# Side-chain changes in a nanobody against a bacterial prolyl isomerase

The target is a bacterial peptidyl-prolyl cis-trans isomerase.

Target sequence: MITLQTTFGDIKLELDFEKAPKTAANFKQYAEDGFYNGTIFHRVIDGFMIQGGGMTEDMKEKDSRDPIENEADNGLANNTGTIAMARTMDPHSASAQFFINVKDNDFLNHTGKNTQGWGYCVFGKVVEGMDVVNKIKGVPTGNSGFHQDVPKEPVLINNVIVEG

Starting nanobody sequence: QLQLVESGGGLVQAGGSLRLSCTASGFTFAMGWFRQGPGKEREFVASILVISGRTYYADSVKGRFTISRDNAKNTLYLQMNSLKSEDTAVYYCAADSPSEYSPGPDSQYWGKGTRVTVSS

Here is the predicted structure of the unmutated complex.
Amino acid sequence: MITLQTTFGDIKLELDFEKAPKTAANFKQYAEDGFYNGTIFHRVIDGFMIQGGGMTEDMKEKDSRDPIENEADNGLANNTGTIAMARTMDPHSASAQFFINVKDNDFLNHTGKNTQGWGYCVFGKVVEGMDVVNKIKGVPTGNSGFHQDVPKEPVLINNVIVEG
Amino acid sequence: QLQLVESGGGLVQAGGSLRLSCTASGFTFAMGWFRQGPGKEREFVASILVISGRTYYADSVKGRFTISRDNAKNTLYLQMNSLKSEDTAVYYCAADSPSEYSPGPDSQYWGKGTRVTVSS
């Protein structure tokens, strides 16, 4: 169990070490290292997802470790309440940033090992605090420099609790 | 509205080198190269994050291809060395405008492509 303690309350996550072993371990390591403390949900799109874990409230990216292999071919779907890894256009480029799906996002699911089909690796789900997620998805957003969909008031991850 | 224009493709012998260029009409958070070989799906080749300068490479091109960017000119380069017949493809420039890290429904822009043919 991993708990994100946010400005809006706690989000408790259950990680899937069986179906996404490298991805779940990577996320847990960032949490144990305190990497997510003081980061924000910097990209929030109501009806889609909330994304965070890589930026501080001044919109500067924290230095992350080397990227991990994409495990999106694990059969887990990007359904409401699941947590998945953000990444660049390289399918094998996820590192620290993650998003929580606030809708069933079937178009993000793995359909094949190609540019359009690799998808985004689900590695867990919200087991408590979906009400907190639903508050975050609805906050006012705007542009911050070149970044779009940035919450006008920062939504901080103050601390991350790792249990077991 | 973001426009990407590739150039530098052509015919080259195996073992040779070629340099591709792509000019963007405006700011992007990330730029990269993809390719599509005859009868194959479009595949990732290399990318660069504009702000941090971090680069990513497909395993098939590591050590042979180098991606770089001239920020002042909004121009992306791909230096392709030690070319193989398997590198024959149309090479597409791509950009992510609203974010360095996806997902997003409107995050990617594509050029029209430039053809690279590697003769054996």
């Amino acid at each position: 169990m991993i708990t994100l303690q946010t400005t809006f309350g706690d989000i408790k996550l259950e990680l899937d070490f069986e179906k996404a072993p490298k991805t779940a371990a990577n996320f847990k390591q960032y949490a144990e290292d305190g990497f997510y403390n003081g980061t924000i949900f910097h990209r929030v799109i109501d009806g889609f997802m909330i994304q965070g874990g890589g930026m501080t409230e001044d919109m500067k990216e924290k230095d992350s470790r080397d990227p991990i292999e994409n495990e999106a071919d694990n059969g887990l779907a990007n359904n409401t309440g699941t947590i998945a890894m953000a990444r660049t256009m390289d399918p094998h480029s996820a590192s620290a940033q993650f998003f929580i799906n606030v809708k069933d996002n079937d178009f993000l699911n793995h359909t094949g090992k190609n540019t359009q089909g690799w998808g985004y690796c689900v590695f867990g789900k919200v087991v408590e605090g979906m009400d907190v997620v639903n508050k975050i998805k609805g906050v006012p957003t705007g542009n911050s420099g070149f970044h779009q969909d940035v919450p006008k008031e920062p939504v901080l991850i103050n601390n991350v609790i790792v249990e077991g | 509205q973001l426009q990407l224009v590739e150039s530098g493709g052509g015919l080259v012998q195996a073992g040779g080198s070629l340099r591709l260029s792509c000019t963007a009409s405006g700011f992007t958070f990330a730029m990269g190269w993809f390719r599509q070989g005859p009868g194959k799906e479009r595949e990732f080749v290399a990318s660069i994050l504009v702000i941090s300068g971090r680069t990513y490479y497909a395993d098939s091109v590591k050590g042979r291809f180098t991606i770089s960017r001239d920020n002042a000119k909004n121009t992306l380069y791909l230096q392709m060395n030690s070319l193989k017949s398997e590198d024959t493809a149309v090479y597409y420039c791509a950009a992510d405008s609203p974010s360095e890290y996806s997902p997003g429904p409107d995050s990617q822009y594509w050029g029209k492509g430039t053809r690279v043919t590697v003769s054996s």

All structures and binding effects described here are computed, not measured.

Candidate 1. The change is Q108->Y, with positions counted straight along each chain rather than by an antibody scheme. In the starting nanobody, which serves as the parent sequence, Q108 only grazes the target's M89. The predicted effect on binding is positive, and Y108 is carried forward. The tyrosine packs against M89, probably because an aromatic ring offers methionine a broader, less polar surface than glutamine does. Nearby, binder A94 replaces binder D96 in contact with M89, and target T88 gains a hydrogen bond with the backbone of binder E100 while losing its packing with binder Y101.

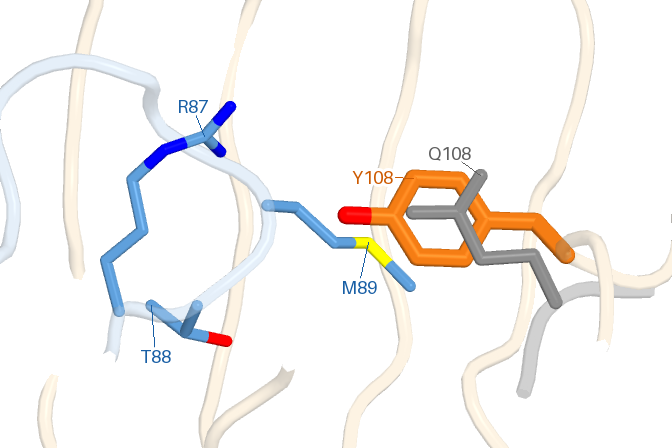
Q108->Y beside target R87, T88 and M89, with the old side chain in gray, the new one in orange and target residues in blue. These views use one predicted model apiece and draw its polar contacts as dashes; the text counts only contacts that most of the models share.

Candidate 2. Y56->K replaces a binder tyrosine that lies against T88, D90 and S93 in a target loop. Should this change be adopted, the target is expected to be held far more weakly, so Y56 stays. The variant has no reliable modelled pose. Lysine might seem a natural partner for the acidic D90, but a flexible, charged chain probably cannot replace the flat surface of the ring.

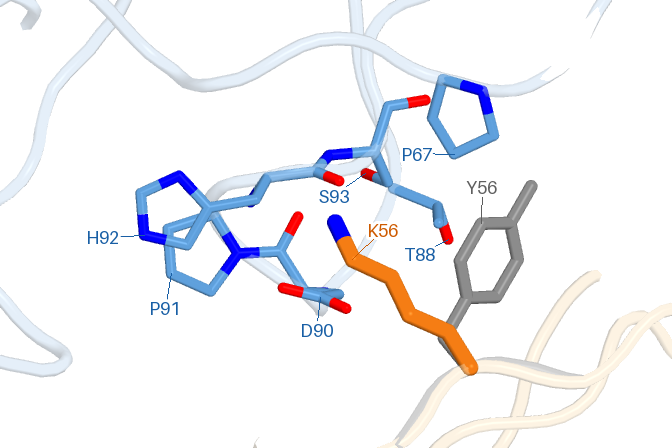
Y56->K, laid onto the parent's pose, with target P67, T88, D90, P91, H92 and S93.

Candidate 3. Y101->S shortens a binder residue that hydrogen-bonds to target E61, makes a backbone hydrogen bond to target Q51, and rests against target E61, R87 and Q97. With this change, predicted binding weakens sharply, and the parent sequence stands. The nanobody cannot be placed on the target with confidence. Serine keeps a hydroxyl, but it probably lacks both the reach to meet E61 and the bulk to fill the space around the ring.

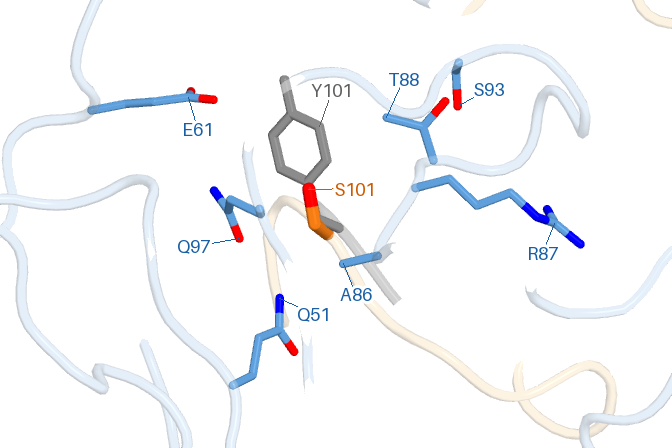
Y101->S among target Q51, E61, R87, T88 and Q97.

Candidate 4. P103->W alters a binder proline that nestles among the target's F48, M49, A86, F99, L108 and Y120, with a backbone hydrogen bond to target R43. The thing to know about this change is that it greatly weakens the modelled interaction, so P103 is kept. No trustworthy complex emerges. Although the pocket is largely hydrophobic, the compact proline already meets its walls, and tryptophan is probably too large to enter.

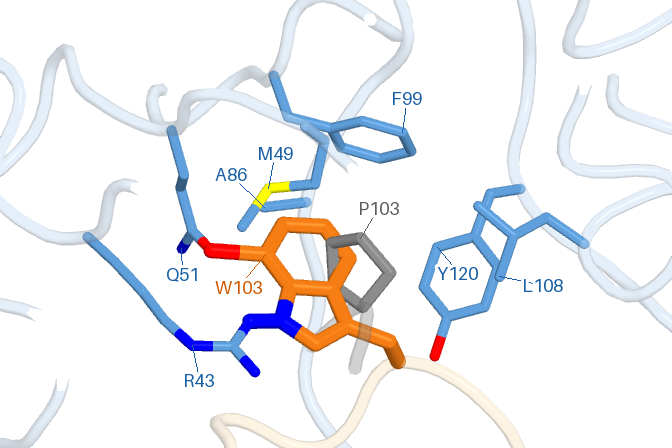
P103->W among target R43, M49, Q51, A86, F99, L108 and Y120.

Candidate 5. G32->N adds a side chain where the binder's glycine makes only marginal contact with target M89. The computed effect on binding is strongly negative, and the change is dropped. The pose is too uncertain to show what asparagine touches. It may crowd M89 or the nanobody's own residues, since glycine often occupies places with no room for anything larger.

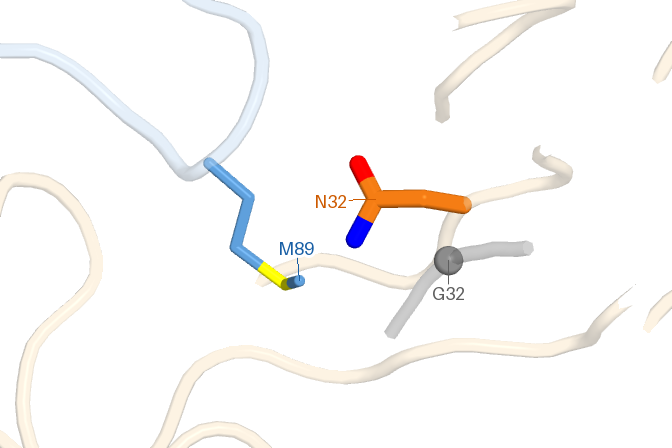
G32->N beside target M89.

Candidate 6. E100->Y removes a negative charge from the binder that sits close to the target's likewise negative E61. The backbone of E100 also hydrogen-bonds to target T88. Should tyrosine be adopted, the predicted hold on the target will be far weaker, so E100 remains. No dependable pose is found, and the parent's contacts do not explain the loss, since relieving repulsion ought to help. Perhaps the bulky ring disturbs the loop that also carries binder Y101 and P103.

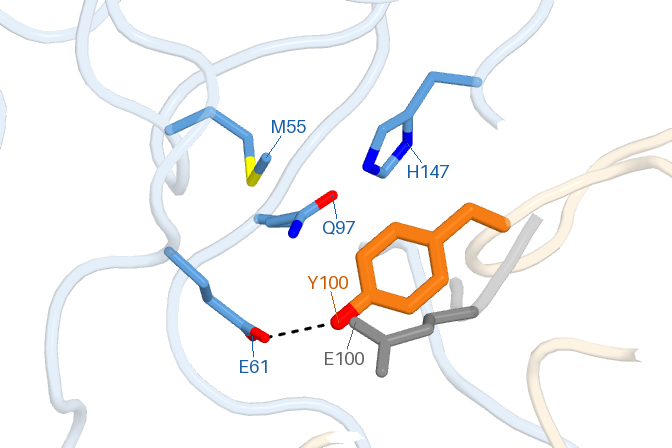
E100->Y with target M55, E61, Q97 and H147.

Candidate 7. S47->W puts a large aromatic side chain in place of a binder serine that sits against target M89. With tryptophan here, modelled binding falls steeply, and the parent sequence keeps its serine. The variant yields no credible arrangement of the two proteins. Aromatic rings generally pair well with methionine, but the small serine already reaches M89, which suggests that there is little space left to fill.

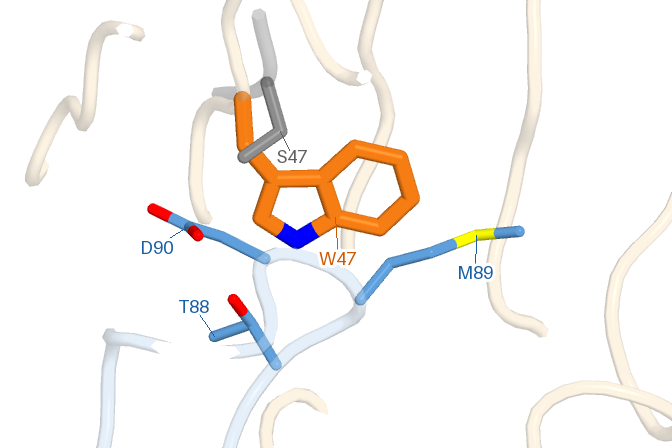
S47->W beside target T88, M89 and D90.

Candidate 8. S47->H exchanges the same binder serine, in contact with target M89, for a smaller and more polar ring than tryptophan's. What matters about this change is that it is predicted to weaken the interaction severely, so S47 again stays. The pose is once more unreliable. Two rings of different polarity fare alike at this position, which points to size as the likely shared problem.

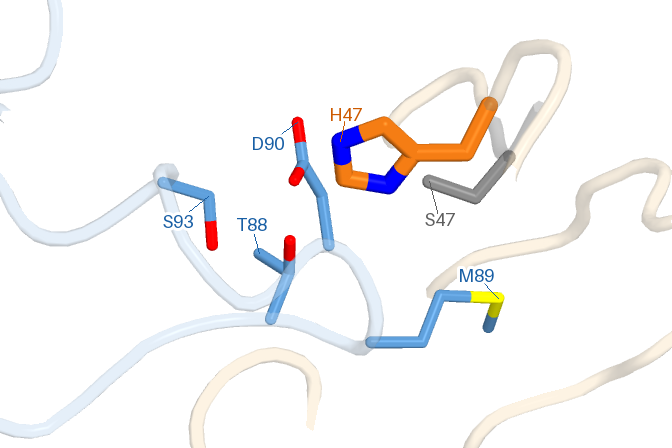
S47->H beside target T88, M89, D90 and S93.

Candidate 9. L49->D places an acid where the binder's leucine leans on target T88. The effect on predicted binding is negative by a wide margin, and L49 is retained. No new contacts can be assigned with confidence. Aspartate offers little nonpolar surface to the threonine, and partly burying its charge would probably cost more in lost hydration than the interface could repay.

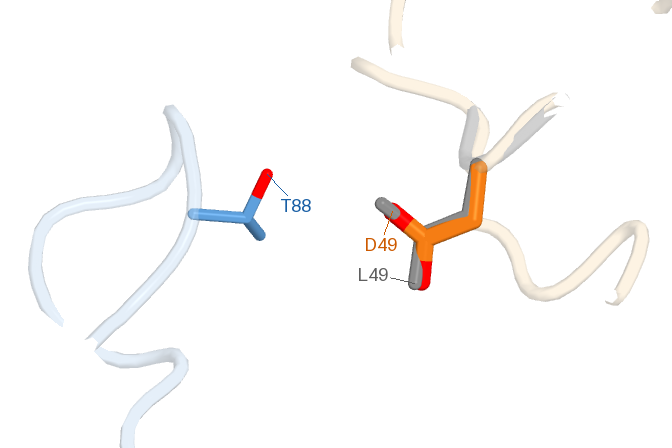
L49->D, laid onto the parent's pose, beside target T88.

Candidate 10. S102->E lengthens a binder residue that touches target Y120 and shares a backbone-to-backbone hydrogen bond with target R87. Should glutamate take this place, the target is predicted to be held much more loosely, so the change is set aside. The complex cannot be modelled convincingly. An acid near arginine sounds attractive, but the existing bond is to the main chain of R87, and such a close approach probably leaves room only for a small side chain.

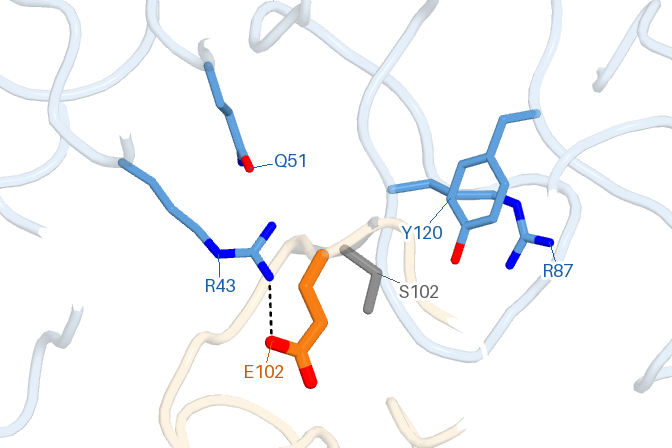
S102->E with target R43, Q51, R87 and Y120.

Candidate 11. Y101->D returns to the binder tyrosine that lies against target E61, R87 and Q97 and hydrogen-bonds to E61 and, through the backbone, to target Q51. With aspartate, computed binding weakens greatly, and Y101 stays. The variant's placement is uncertain. Repulsion from E61 may contribute, but neutral serine also fares badly here, so loss of the long aromatic side chain is the simpler reading of both results.

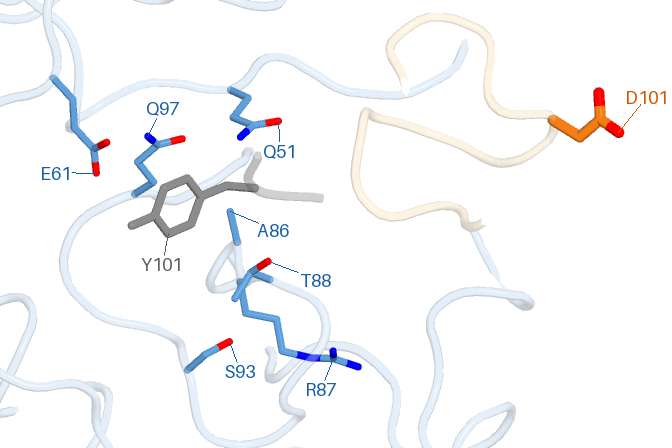
Y101->D, laid onto the parent's pose, among target Q51, E61, R87, T88 and Q97.

Candidate 12. M31->Y changes a binder methionine that just brushes target M89. The thing to know about this change is that it leaves the predicted interaction far weaker, so M31 is kept. There is no reliable pose to inspect, and so faint an original contact does not account for the loss. The flexible methionine may help arrange the nanobody's own loops in a way that a rigid ring cannot.

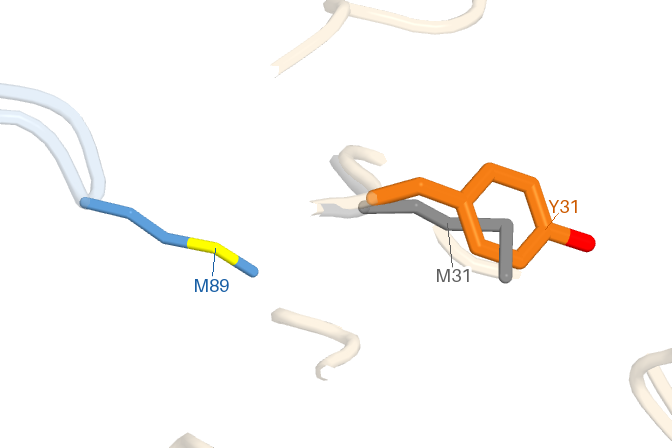
M31->Y beside target M89.

Candidate 13. S97->K introduces a positive charge at a binder position with no consistent contact with the target. The modelled effect on binding is positive, and K97 joins Y108 in the parent sequence. Lysine makes no lasting contact with the target either, so the contacts do not explain the gain. An influence on loop shape or on longer-range electrostatics is possible.

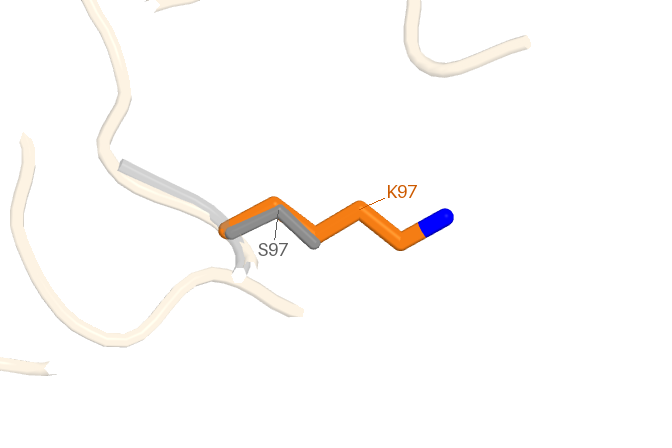
S97->K, with no target residue near enough to be drawn.

Candidate 14. P98->D replaces a binder proline that lightly touches target Q148. Should this change be adopted, the target is expected to be held far more tightly. D98 therefore enters the parent sequence alongside K97 and Y108. The aspartate just reaches target R43, a contact too slight to explain so large a gain by itself. The opposite charges may attract without forming a salt bridge, and removing proline's backbone constraint may let the loop settle more comfortably.

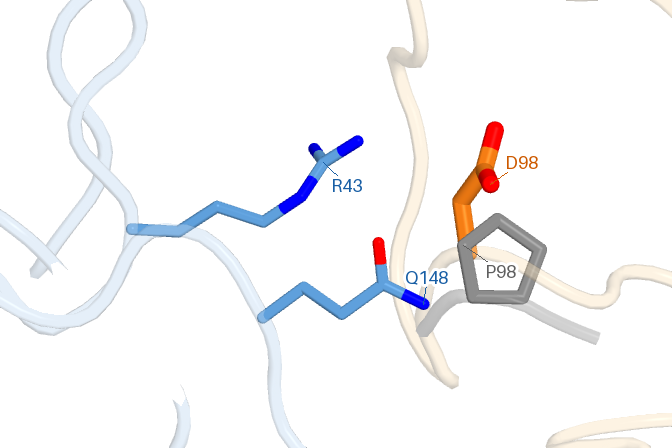
P98->D with target R43 and Q148.

Candidate 15. F29->E swaps an acid for the binder phenylalanine that rests on target F146 and H147. With glutamate, predicted binding drops markedly, and F29 remains. E29 still lies against F146 but no longer against H147, while binder I51 picks up a contact with F146. This target loop presents ring-shaped side chains, and a carboxylate is probably a poor substitute for an aromatic partner even when it stays within reach.

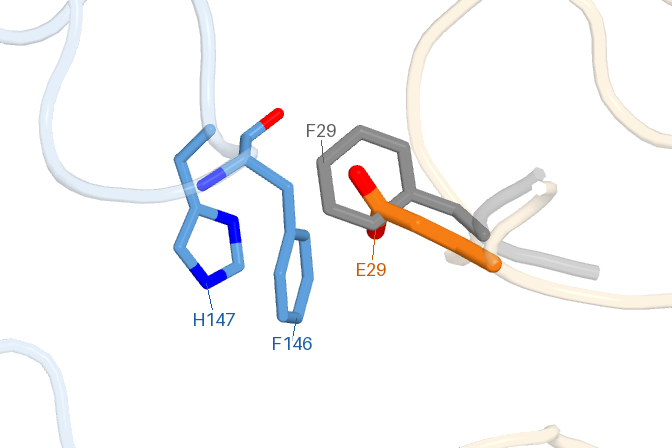
F29->E beside target F146 and H147.

Candidate 16. R54->Y replaces a binder arginine that forms a salt bridge with target E61. The point to note about this change is that it leaves the predicted strength of the interaction about the same, and the parent sequence keeps R54. Tyrosine gives up the salt bridge and hydrogen-bonds to target D63 instead. The new polar contact may offset the old one, or neither may contribute much.

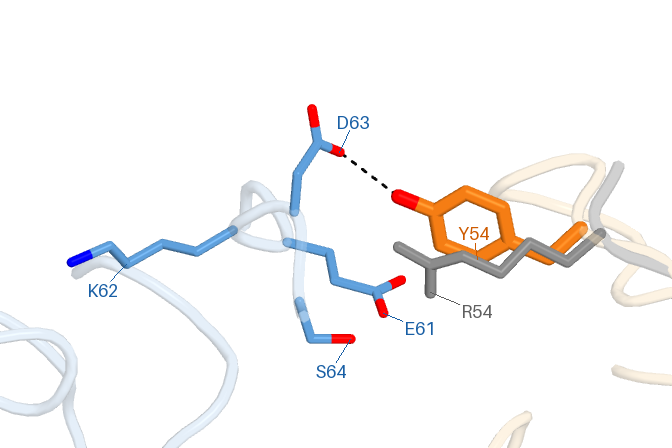
R54->Y with target E61, K62, D63 and S64.

Candidate 17. A30->F enlarges a binder alanine that only skims target T88 and M89. The computed effect on binding is strongly negative, so A30 stays. The phenylalanine does pack against both residues, binder Y108 gains a hydrogen bond to target Y120, and binder W110 reaches M89. However, binder F44 loses its contacts with target M89 and P91, and binder S47 also parts from M89. The ring probably pushes this target loop out of its seat, trading established packing for a poorer fit.

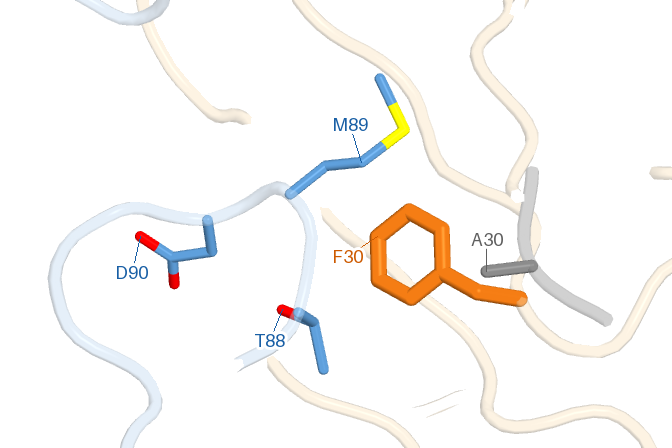
A30->F beside target T88, M89 and D90.

The best design overall is candidate 14, which combines Q108->Y, S97->K and P98->D. It is predicted to bind far better than the starting nanobody, and its interface is modelled with confidence.

Final sequence: QLQLVESGGGLVQAGGSLRLSCTASGFTFAMGWFRQGPGKEREFVASILVISGRTYYADSVKGRFTISRDNAKNTLYLQMNSLKSEDTAVYYCAADKDSEYSPGPDSYYWGKGTRVTVSS

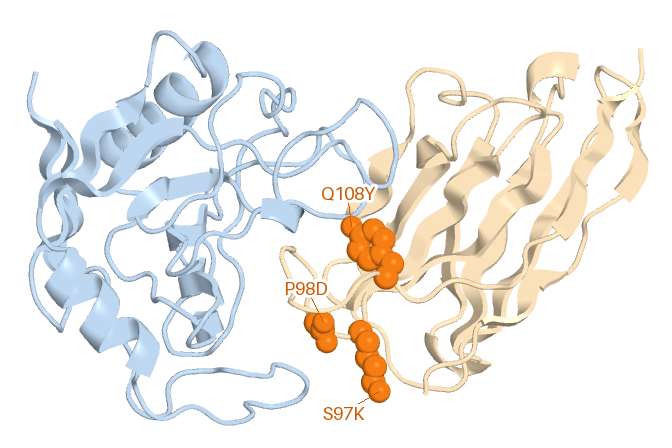
The whole final complex, with the target in pale blue, the binder in pale orange and the side chains that differ from the start as orange spheres.

Against this target, the predictions favor a binder that cradles the loop from T88 to S93 without crowding it. Target M89 is the centerpiece, surrounded by binder F34, F44, S47, A94 and Y108, while the binder's nonpolar L49 and aromatic Y56 cover target T88. A ring helps at binder position 108, but positions 30, 32 and 47 do best small, and methionine is preferred to tyrosine at 31.

In the binder's long loop, the predictions favor tyrosine at 101 against target E61, R87 and Q97, a small serine at 102, and a compact proline at 103 in the hydrophobic pocket. They also favor binder K97, D98 and E100, for reasons the contacts leave open. Target F146 and H147 appear best served by an aromatic residue at binder position 29, whereas position 54 accepts either arginine or tyrosine. The changes to avoid are those that replace packed aromatic or nonpolar side chains with charged ones, shorten binder Y101, or add bulk where a small residue already meets the target.